A minibinder against the S23 ribosomal protein of Tannerella

The target was the S23 ribosomal protein from Tannerella.

Target sequence: MSREIRTHKDLLVWQQGMELVVLVYRMTWTFPKYEIYALSNQMQRAAVSIPTNVAEGFGRRGRQELVQFLYIALGSASEVETLLIIAERLNYINHESFRKTEELLDNIIRMIGGLIRSIKQKE

Starting binder sequence: SKARKELAKLVRELEEAVKKEESFEKLIEIIEKIAKVAKENGISEDIIEAAEEAIFKVKNADSYSGFSSDIAYFLQLVQGWLWLEDMDDDDDD

Structure prediction before any mutation:
């Protein structure tokens, strides 16, 4: 039987992480230009870190290394969440955009946590 | 394994049903089948709990937006389990 998961691209958490990256880039495009090297940059880097660490973890062969990269992705997700709240409090994004992004981010966090738990349970 | 093959088939069925926005009844049917396979094989309490939550949400929702995140989470748990099974069987890839 061939594998159902062939690469990290087949993982829902990676796919939703990529959607978050696009959403963050589009969102930060509307921020004031003086944020380009500040809030906008920080949000973009934190968002990119999520799917890239998921991908790197799944490129490793050890379960311990996979867990380490998943925890890094989880930390980046917490960073995006904090930066998203800052952007909302500064009125850089409206309530609808905030809620939509927050829901996607919550799904990603739950998925990463579920993967970590699954790996630990198989030990 | 037989459970892995059956779960893989059912996961694909659920993914297609969601993409086509099939009836809520159809979604519940597929989720219940996945949960049954998981229970019969002692696979994961998290999968069974996620199935129960997803079914509850589908039964109480007015639209797909009311449960789409719960089904996605459930799917990811099952896909994660399938991936870990493949990892154990094929460490060289």
């Amino acid at each position: 039987m061939s594998r159902e998961i062939r690469t990290h691209k087949d993982l829902l958490v990676w796919q939703q992480g990529m959607e978050l990256v696009v959403l963050v880039y589009r969102m930060t495009w509307t921020f004031p230009k003086y944020e380009i090297y500040a809030l906008s940059n920080q949000m973009q880097r934190a968002a990119v870190s999520i799917p890239t660490n998921v991908a790197e973890g799944f490129g490793r062969r050890g379960r311990q290394e996979l867990v380490q990269f998943l925890y890094i992705a989880l930390g980046s997700a917490s960073e995006v969440e904090t930066l998203l709240i800052i952007a909302e409090r500064l009125n850089y994004i409206n309530h609808e955009s905030f809620r939509k992004t927050e829901e996607l981010l919550d799904n990603i966090i739950r998925m990463i946590g579920g993967l970590i738990r699954s790996i630990k349970q198989k030990e | 394994s037989k459970a892995r093959k059956e779960l893989a088939k059912l996961v694909r069925e659920l993914e297609e049903a969601v993409k086509k926005e099939e009836s809520f009844e159809k979604l519940i049917e597929i989720i219940e089948k996945i949960a049954k396979v998981a229970k019969e094989n002692g696979i994961s309490e998290d999968i069974i709990e996620a199935a129960e939550e997803a079914i509850f949400k589908v039964k109480n929702a007015d639209s797909y937006s009311g449960f789409s995140s719960d089904i996605a989470y459930f799917l990811q748990l099952v896909q994660g389990w399938l991936w870990l099974e493949d990892m154990d069987d094929d460490d060289d890839d």

All structures and effects described here were predicted by computation and judged at the binding interface, and none was measured.

The starting design served as the first reference. Y73D replaced a tyrosine on the binder's fourth helix that lay against target R110. The mutation was predicted to destabilize the complex, and the variant could not be placed reliably on the target. Although aspartate complements arginine in charge, it probably could not replace the broad surface of the ring.

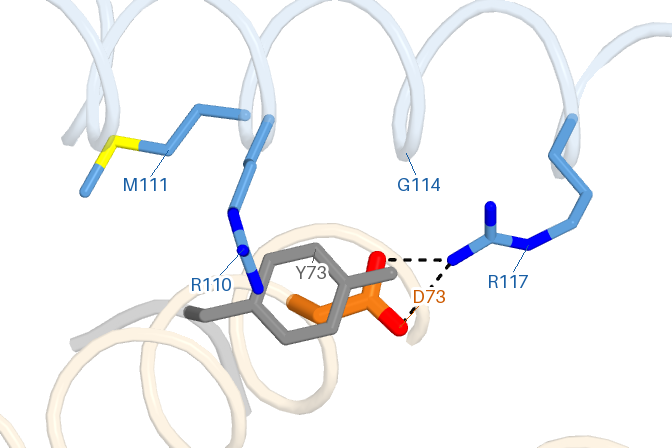
Y73D beside target R110, M111, G114 and R117, with the old side chain in gray, the new one in orange and target residues in blue. Here and below, any dashes link polar atoms that lie close in one sampled model; the text follows the consensus of the predictions, so the two can differ.

D88W, farther along the same helix, removed an aspartate that formed salt bridges with target R63 and K122. The modelled interaction got weaker, and no dependable binding geometry emerged. A bulky, neutral indole was presumably a poor substitute for a carboxylate between positive side chains.

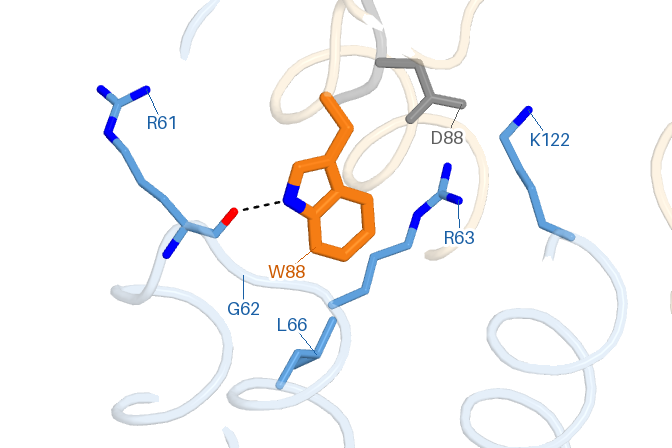
D88W with target R61, G62, R63, L66 and K122.

E85D shortened a fourth-helix glutamate that was paired with target K122. The change was predicted to be tolerated, though it was not kept. The aspartate only grazed K122, which suggested that this salt bridge contributed little.

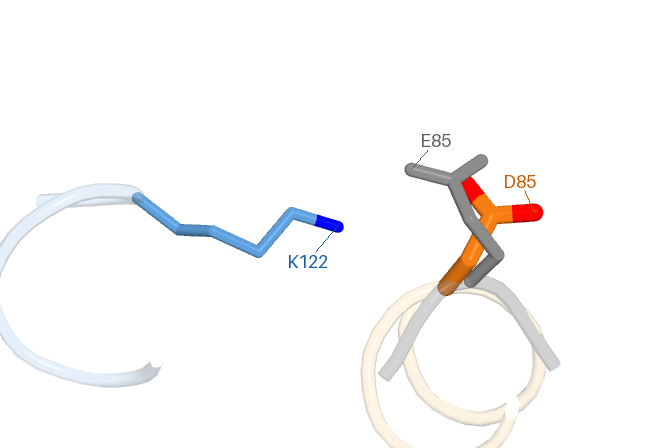
E85D next to target K122.

D91E lengthened an acid near the binder's C-terminus that had only marginal contact with target R61. In silico, the variant performed about as well as the reference, which stayed in place. The glutamate remained just as loosely associated with R61. Contacts appeared elsewhere, including binder W83 with target L115, but brought no clear benefit.

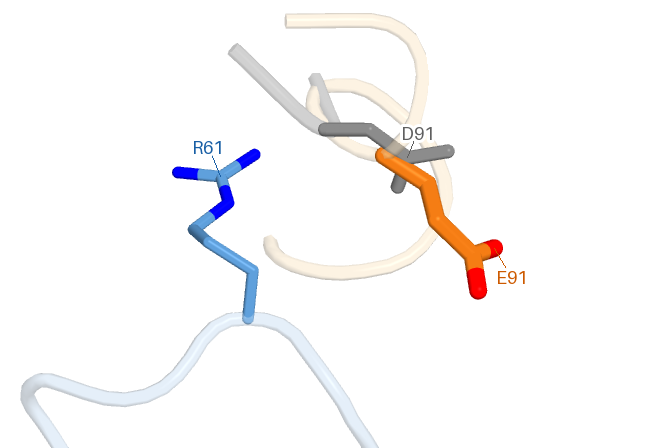
D91E next to target R61.

D86S replaced a fourth-helix aspartate that rested against R3 in the target's N-terminal loop. The modelled interaction was essentially unchanged, and the mutation was not adopted. Serine made no lasting contact, while binder W83 picked up target L115. In this reference, the contact with R3 seemed dispensable.

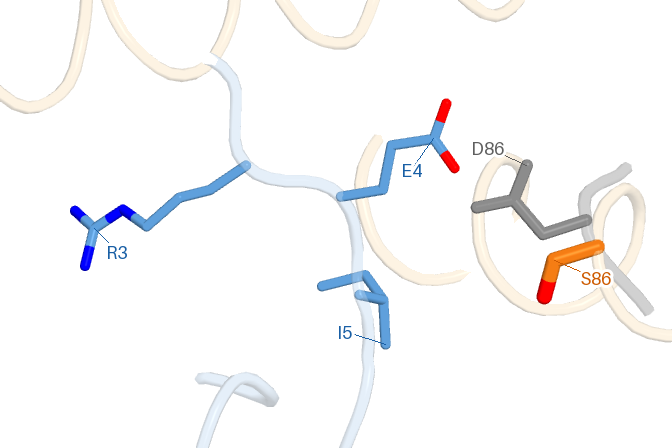
D86S with target R3, E4 and I5.

D46Y + Y73K altered the binder's third and fourth helices together. D46 had formed a salt bridge with target R117 and a hydrogen bond to Q121, and Y73 had leaned on target R110. The variant was expected to be a weaker binder, and its position on the target was uncertain. Lysine near R110 could have been repelled, but the effects of the two mutations could not be separated.

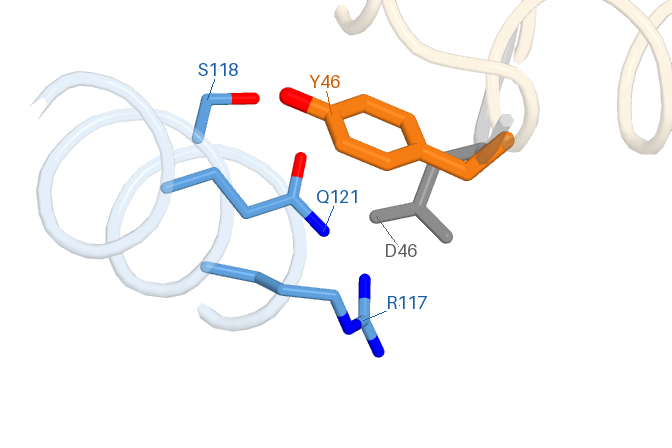
D46Y, with the variant laid onto the earlier design's pose, beside target R117, S118 and Q121.

A8E + W83Y changed a first-helix alanine that touched target E4 and a fourth-helix tryptophan that nestled against target I5, F58 and L66. The pair was predicted to be tolerated and left the reference standing. Binder E8 brushed target R6, while Y83 kept F58 and exchanged I5 and L66 for R6. With other contacts also coming and going, gains may have offset losses.

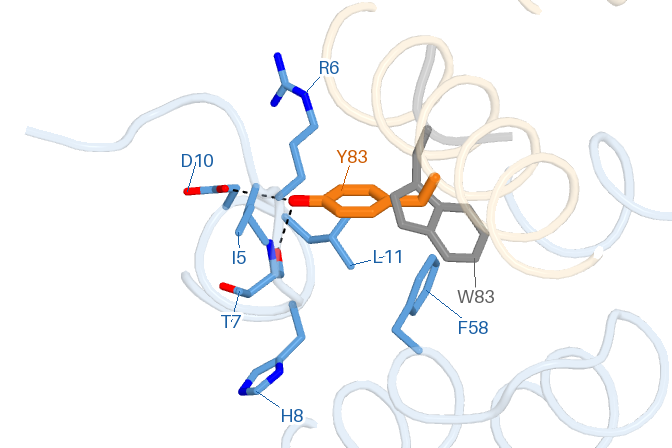
W83Y among target I5, R6, T7, H8, D10, L11 and F58.

Q76R + D91A replaced a fourth-helix glutamine and the aspartate at the fringe of target R61. Q76 had hydrogen-bonded to the backbone of target L12 and touched L12, V13 and M111. The combination underperformed in silico and yielded no trustworthy arrangement of the complex. A long, charged arginine may have fitted badly among those hydrophobic residues, although the lost acid could also have mattered.

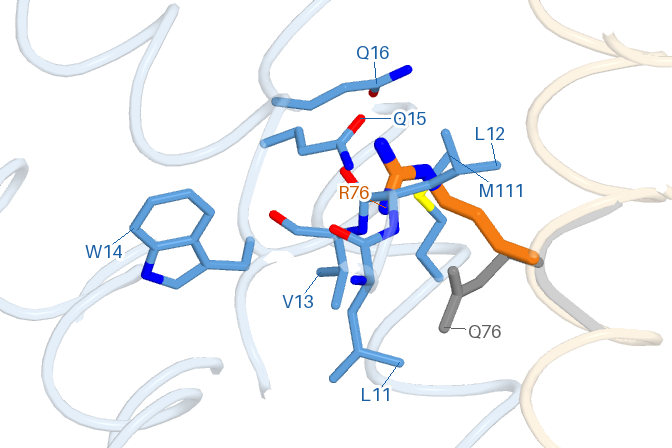
Q76R, with the variant laid onto the earlier design's pose, beside target L11, L12, V13, W14, Q15, Q16 and M111.

D46M exchanged the third-helix aspartate, with its salt bridge to target R117 and hydrogen bond to Q121, for a neutral residue. It was predicted to stabilize the complex greatly, and the variant became the reference. Methionine stretched along target G114, R117, S118 and Q121. Binder Y73 also reached target G114, and binder Q76 gained a hydrogen bond to the backbone of target V13. Because glycine leaves a helix surface open, a flexible nonpolar chain covering it was probably worth more than the exposed polar pairings.

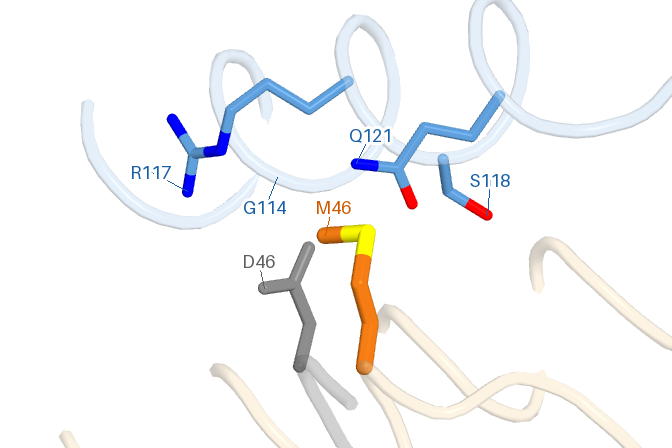
D46M with target G114, R117, S118 and Q121.

Y73N removed a ring that now covered target R110 and G114, and with it a hydrogen bond to R117. The modelled interaction got much weaker, with no well-defined placement of the binder. As with aspartate, a short polar side chain apparently could not cover this stretch of target helix.

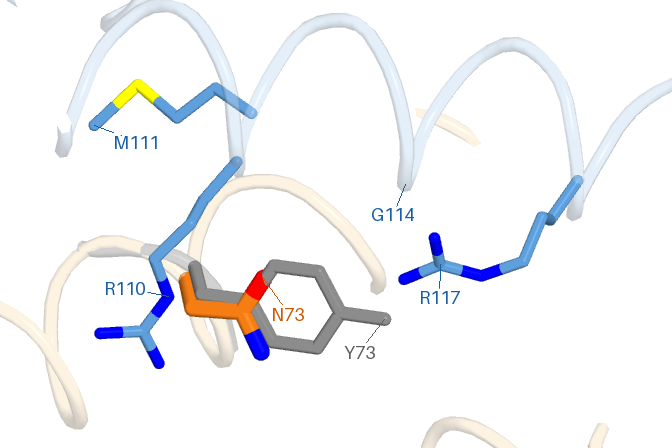
Y73N with target R110, M111, G114 and R117.

L77E put a charge in place of the fourth-helix leucine that sat on target G114. This was predicted to be highly damaging. Glutamate still met G114, but the binder lost contacts between its Y73 and target G114 and between its Q76 and target L115, along with the hydrogen bond from its Q79 to the backbone of target D10. Burying a carboxylate against glycine, which has no side chain to pair with it, was the likely cost.

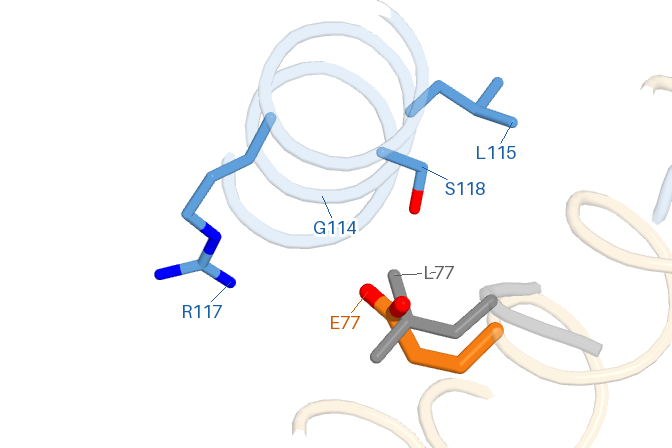
L77E with target G114, L115, R117 and S118.

D86E extended an aspartate that, in this reference, touched target R3 and E4 and hydrogen-bonded to the backbone of E4 and I5. The variant underperformed in silico. Glutamate made only faint contact with R3 and I5, and the hydrogen bonds were gone. These bonds had been absent when serine was tolerated here, so the position may have had more to lose by now.

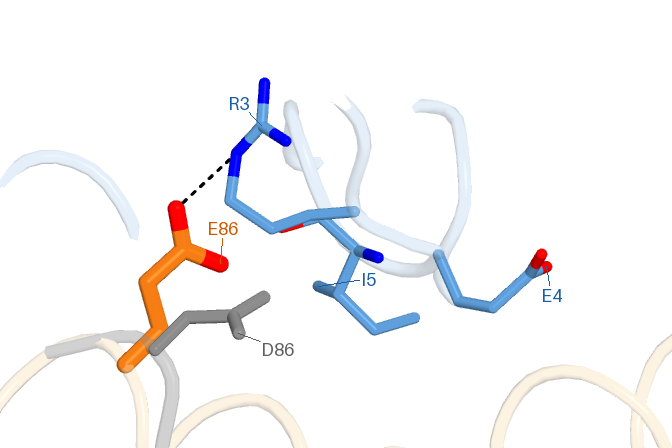
D86E with target R3, E4 and I5.

R4L + L77Q replaced a first-helix arginine lying against target E4 and the leucine over target G114. The result was expected to be a much weaker binder. Binder L4 had no persistent partner, Q77 stayed on G114, and binder Q79 lost its hold on target D10 and L11. The resemblance to L77E suggested that polarity at position 77 was unwelcome, but R4L may have shared the blame.

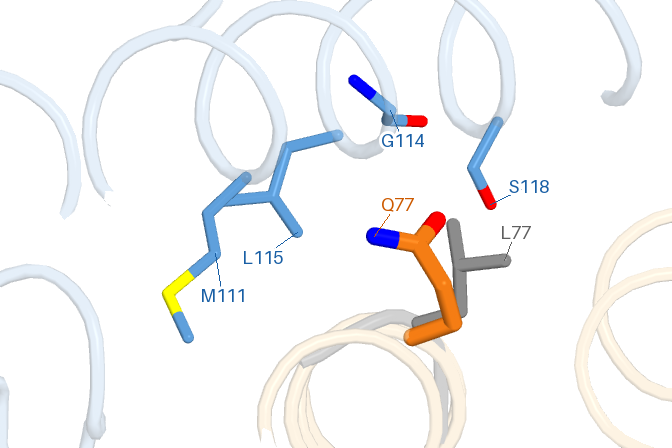
L77Q with target M111, G114, L115 and S118.

M87L swapped a fourth-helix methionine that rested on target R61 for a branched residue. The mutation was predicted to destabilize the complex. Leucine still touched R61, and the only loss was the distant contact between binder Q76 and target L115. The contacts gave no clear explanation.

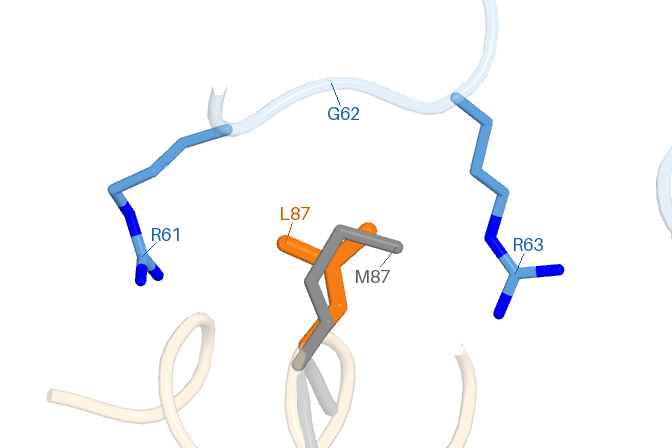
M87L with target R61, G62 and R63.

L82M + D86Q changed two fourth-helix residues facing the target's N-terminal loop. L82 had touched target I5, while D86 had met R3 and E4 and bonded to the backbone of E4 and I5. The variant outperformed the reference in silico and took its place. Both new side chains lay against I5, and Q86 retained the hydrogen bond to its backbone. Binder R4 gained a salt bridge with target E4, while binder E85 lost its bridge with target K122. Unlike glutamate, glutamine can donate as well as accept hydrogen bonds, which may have suited the exposed backbone, but neither mutation was tested alone.

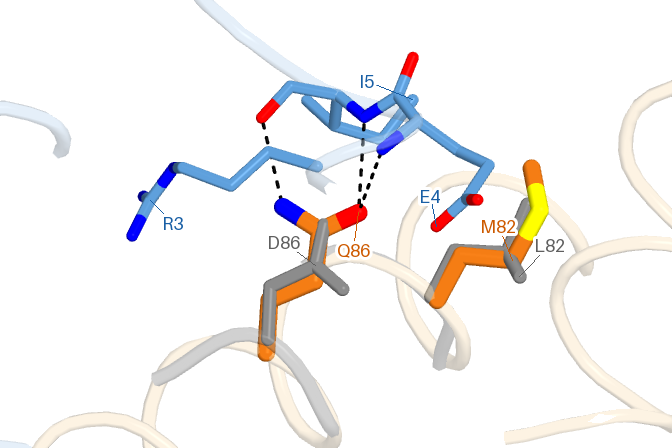
L82M + D86Q with target R3, E4 and I5.

Y73N + Q86V replaced the tyrosine spanning target R110, G114 and R117 and the glutamine bonded to the backbone of target I5. The pair was predicted to be severely damaging, and the binder's location could not be established. Y73N alone had done similar harm, so little could be learned about valine, although its side chain cannot form hydrogen bonds.

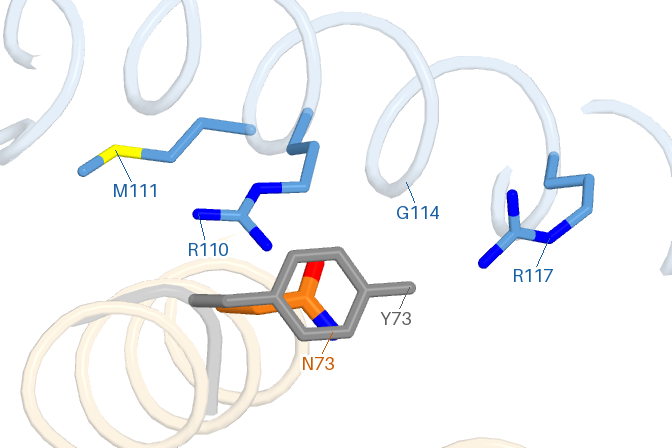
Y73N with target R110, M111, G114 and R117.

Q76N shortened the glutamine that hydrogen-bonded to the backbone of target L12 and V13 and touched V13, M111 and L115. The mutation was predicted to be advantageous and was carried into the reference. Asparagine bonded to the backbone of M111 instead, while keeping contact with M111 and L115. Binder Y73 gained target M111, and binder Q79 and M87 recovered target L11 and R61, respectively. The shorter amide may have let the fourth helix settle more closely.

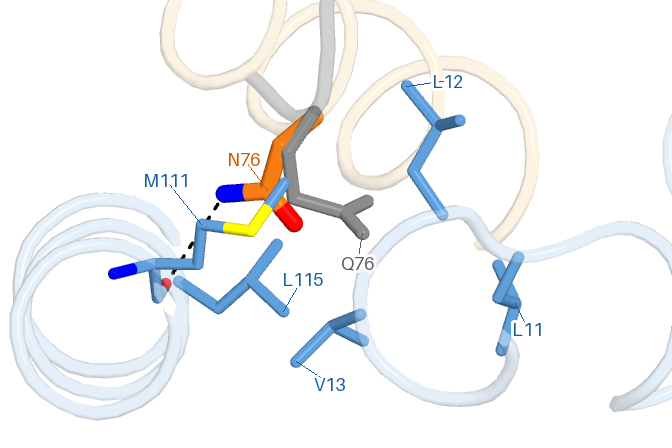
Q76N with target L11, L12, V13, M111 and L115.

L84V trimmed a fourth-helix leucine in contact with target R63 and I119. The modelled interaction was about as strong as before, and the reference was retained. Valine kept both partners and added K122, while binder W83 traded target I5 for L11. Either aliphatic residue seemed to suit the site.

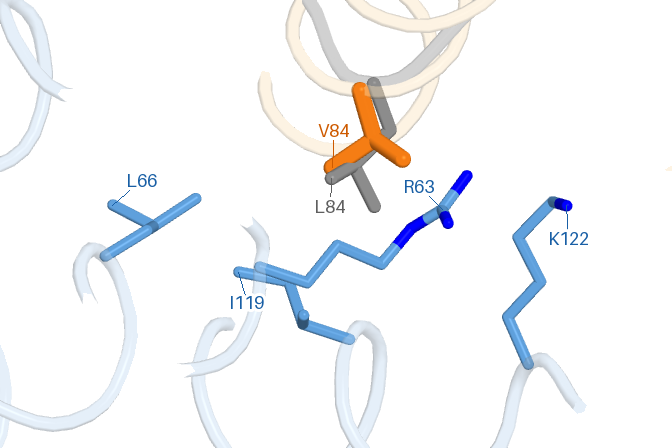
L84V with target R63, L66, I119 and K122.

The best design overall carried D46M + Q76N + L82M + D86Q. It was expected to be a much stronger binder than the starting design, and its interface was predicted with confidence.

Final binder sequence: SKARKELAKLVRELEEAVKKEESFEKLIEIIEKIAKVAKENGISEMIIEAAEEAIFKVKNADSYSGFSSDIAYFLNLVQGWMWLEQMDDDDDD

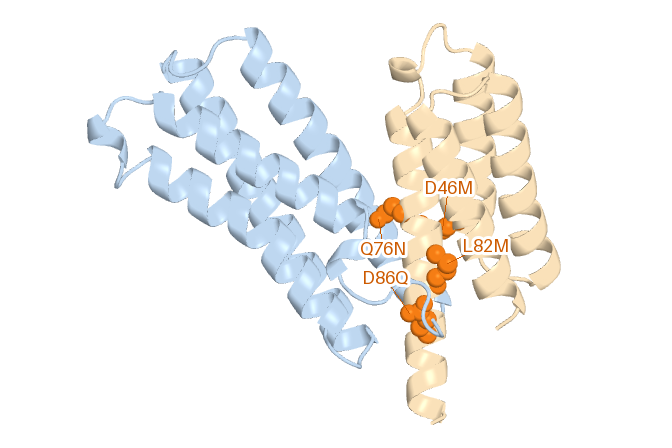
The whole final complex, with the target in pale blue, the binder in pale orange and the side chains that differ from the start as orange spheres.

Taken together, the predictions favored broad, largely nonpolar coverage of the target helix around G114. This came from methionine at binder position 46, tyrosine at 73 and leucine at 77. Short polar residues at 73 and an acid at 77 were disfavored, even with target arginines nearby. At binder position 76, the preference was for a short amide able to reach the backbone of target M111.

Toward the target's N-terminus, the favored binder combined M82 and Q86 against target I5, with binder Q79 and Q86 supplying hydrogen bonds to the target backbone. Binder position 83 held an aromatic ring against target F58, and position 84 accepted leucine or valine against target I119. At the positively charged edge, the predictions favored keeping binder D88 between target R63 and K122, whereas the length of the acids at 85 and 91 mattered little. They argued against tryptophan at binder position 88, leucine in place of methionine at 87, and glutamate at 86.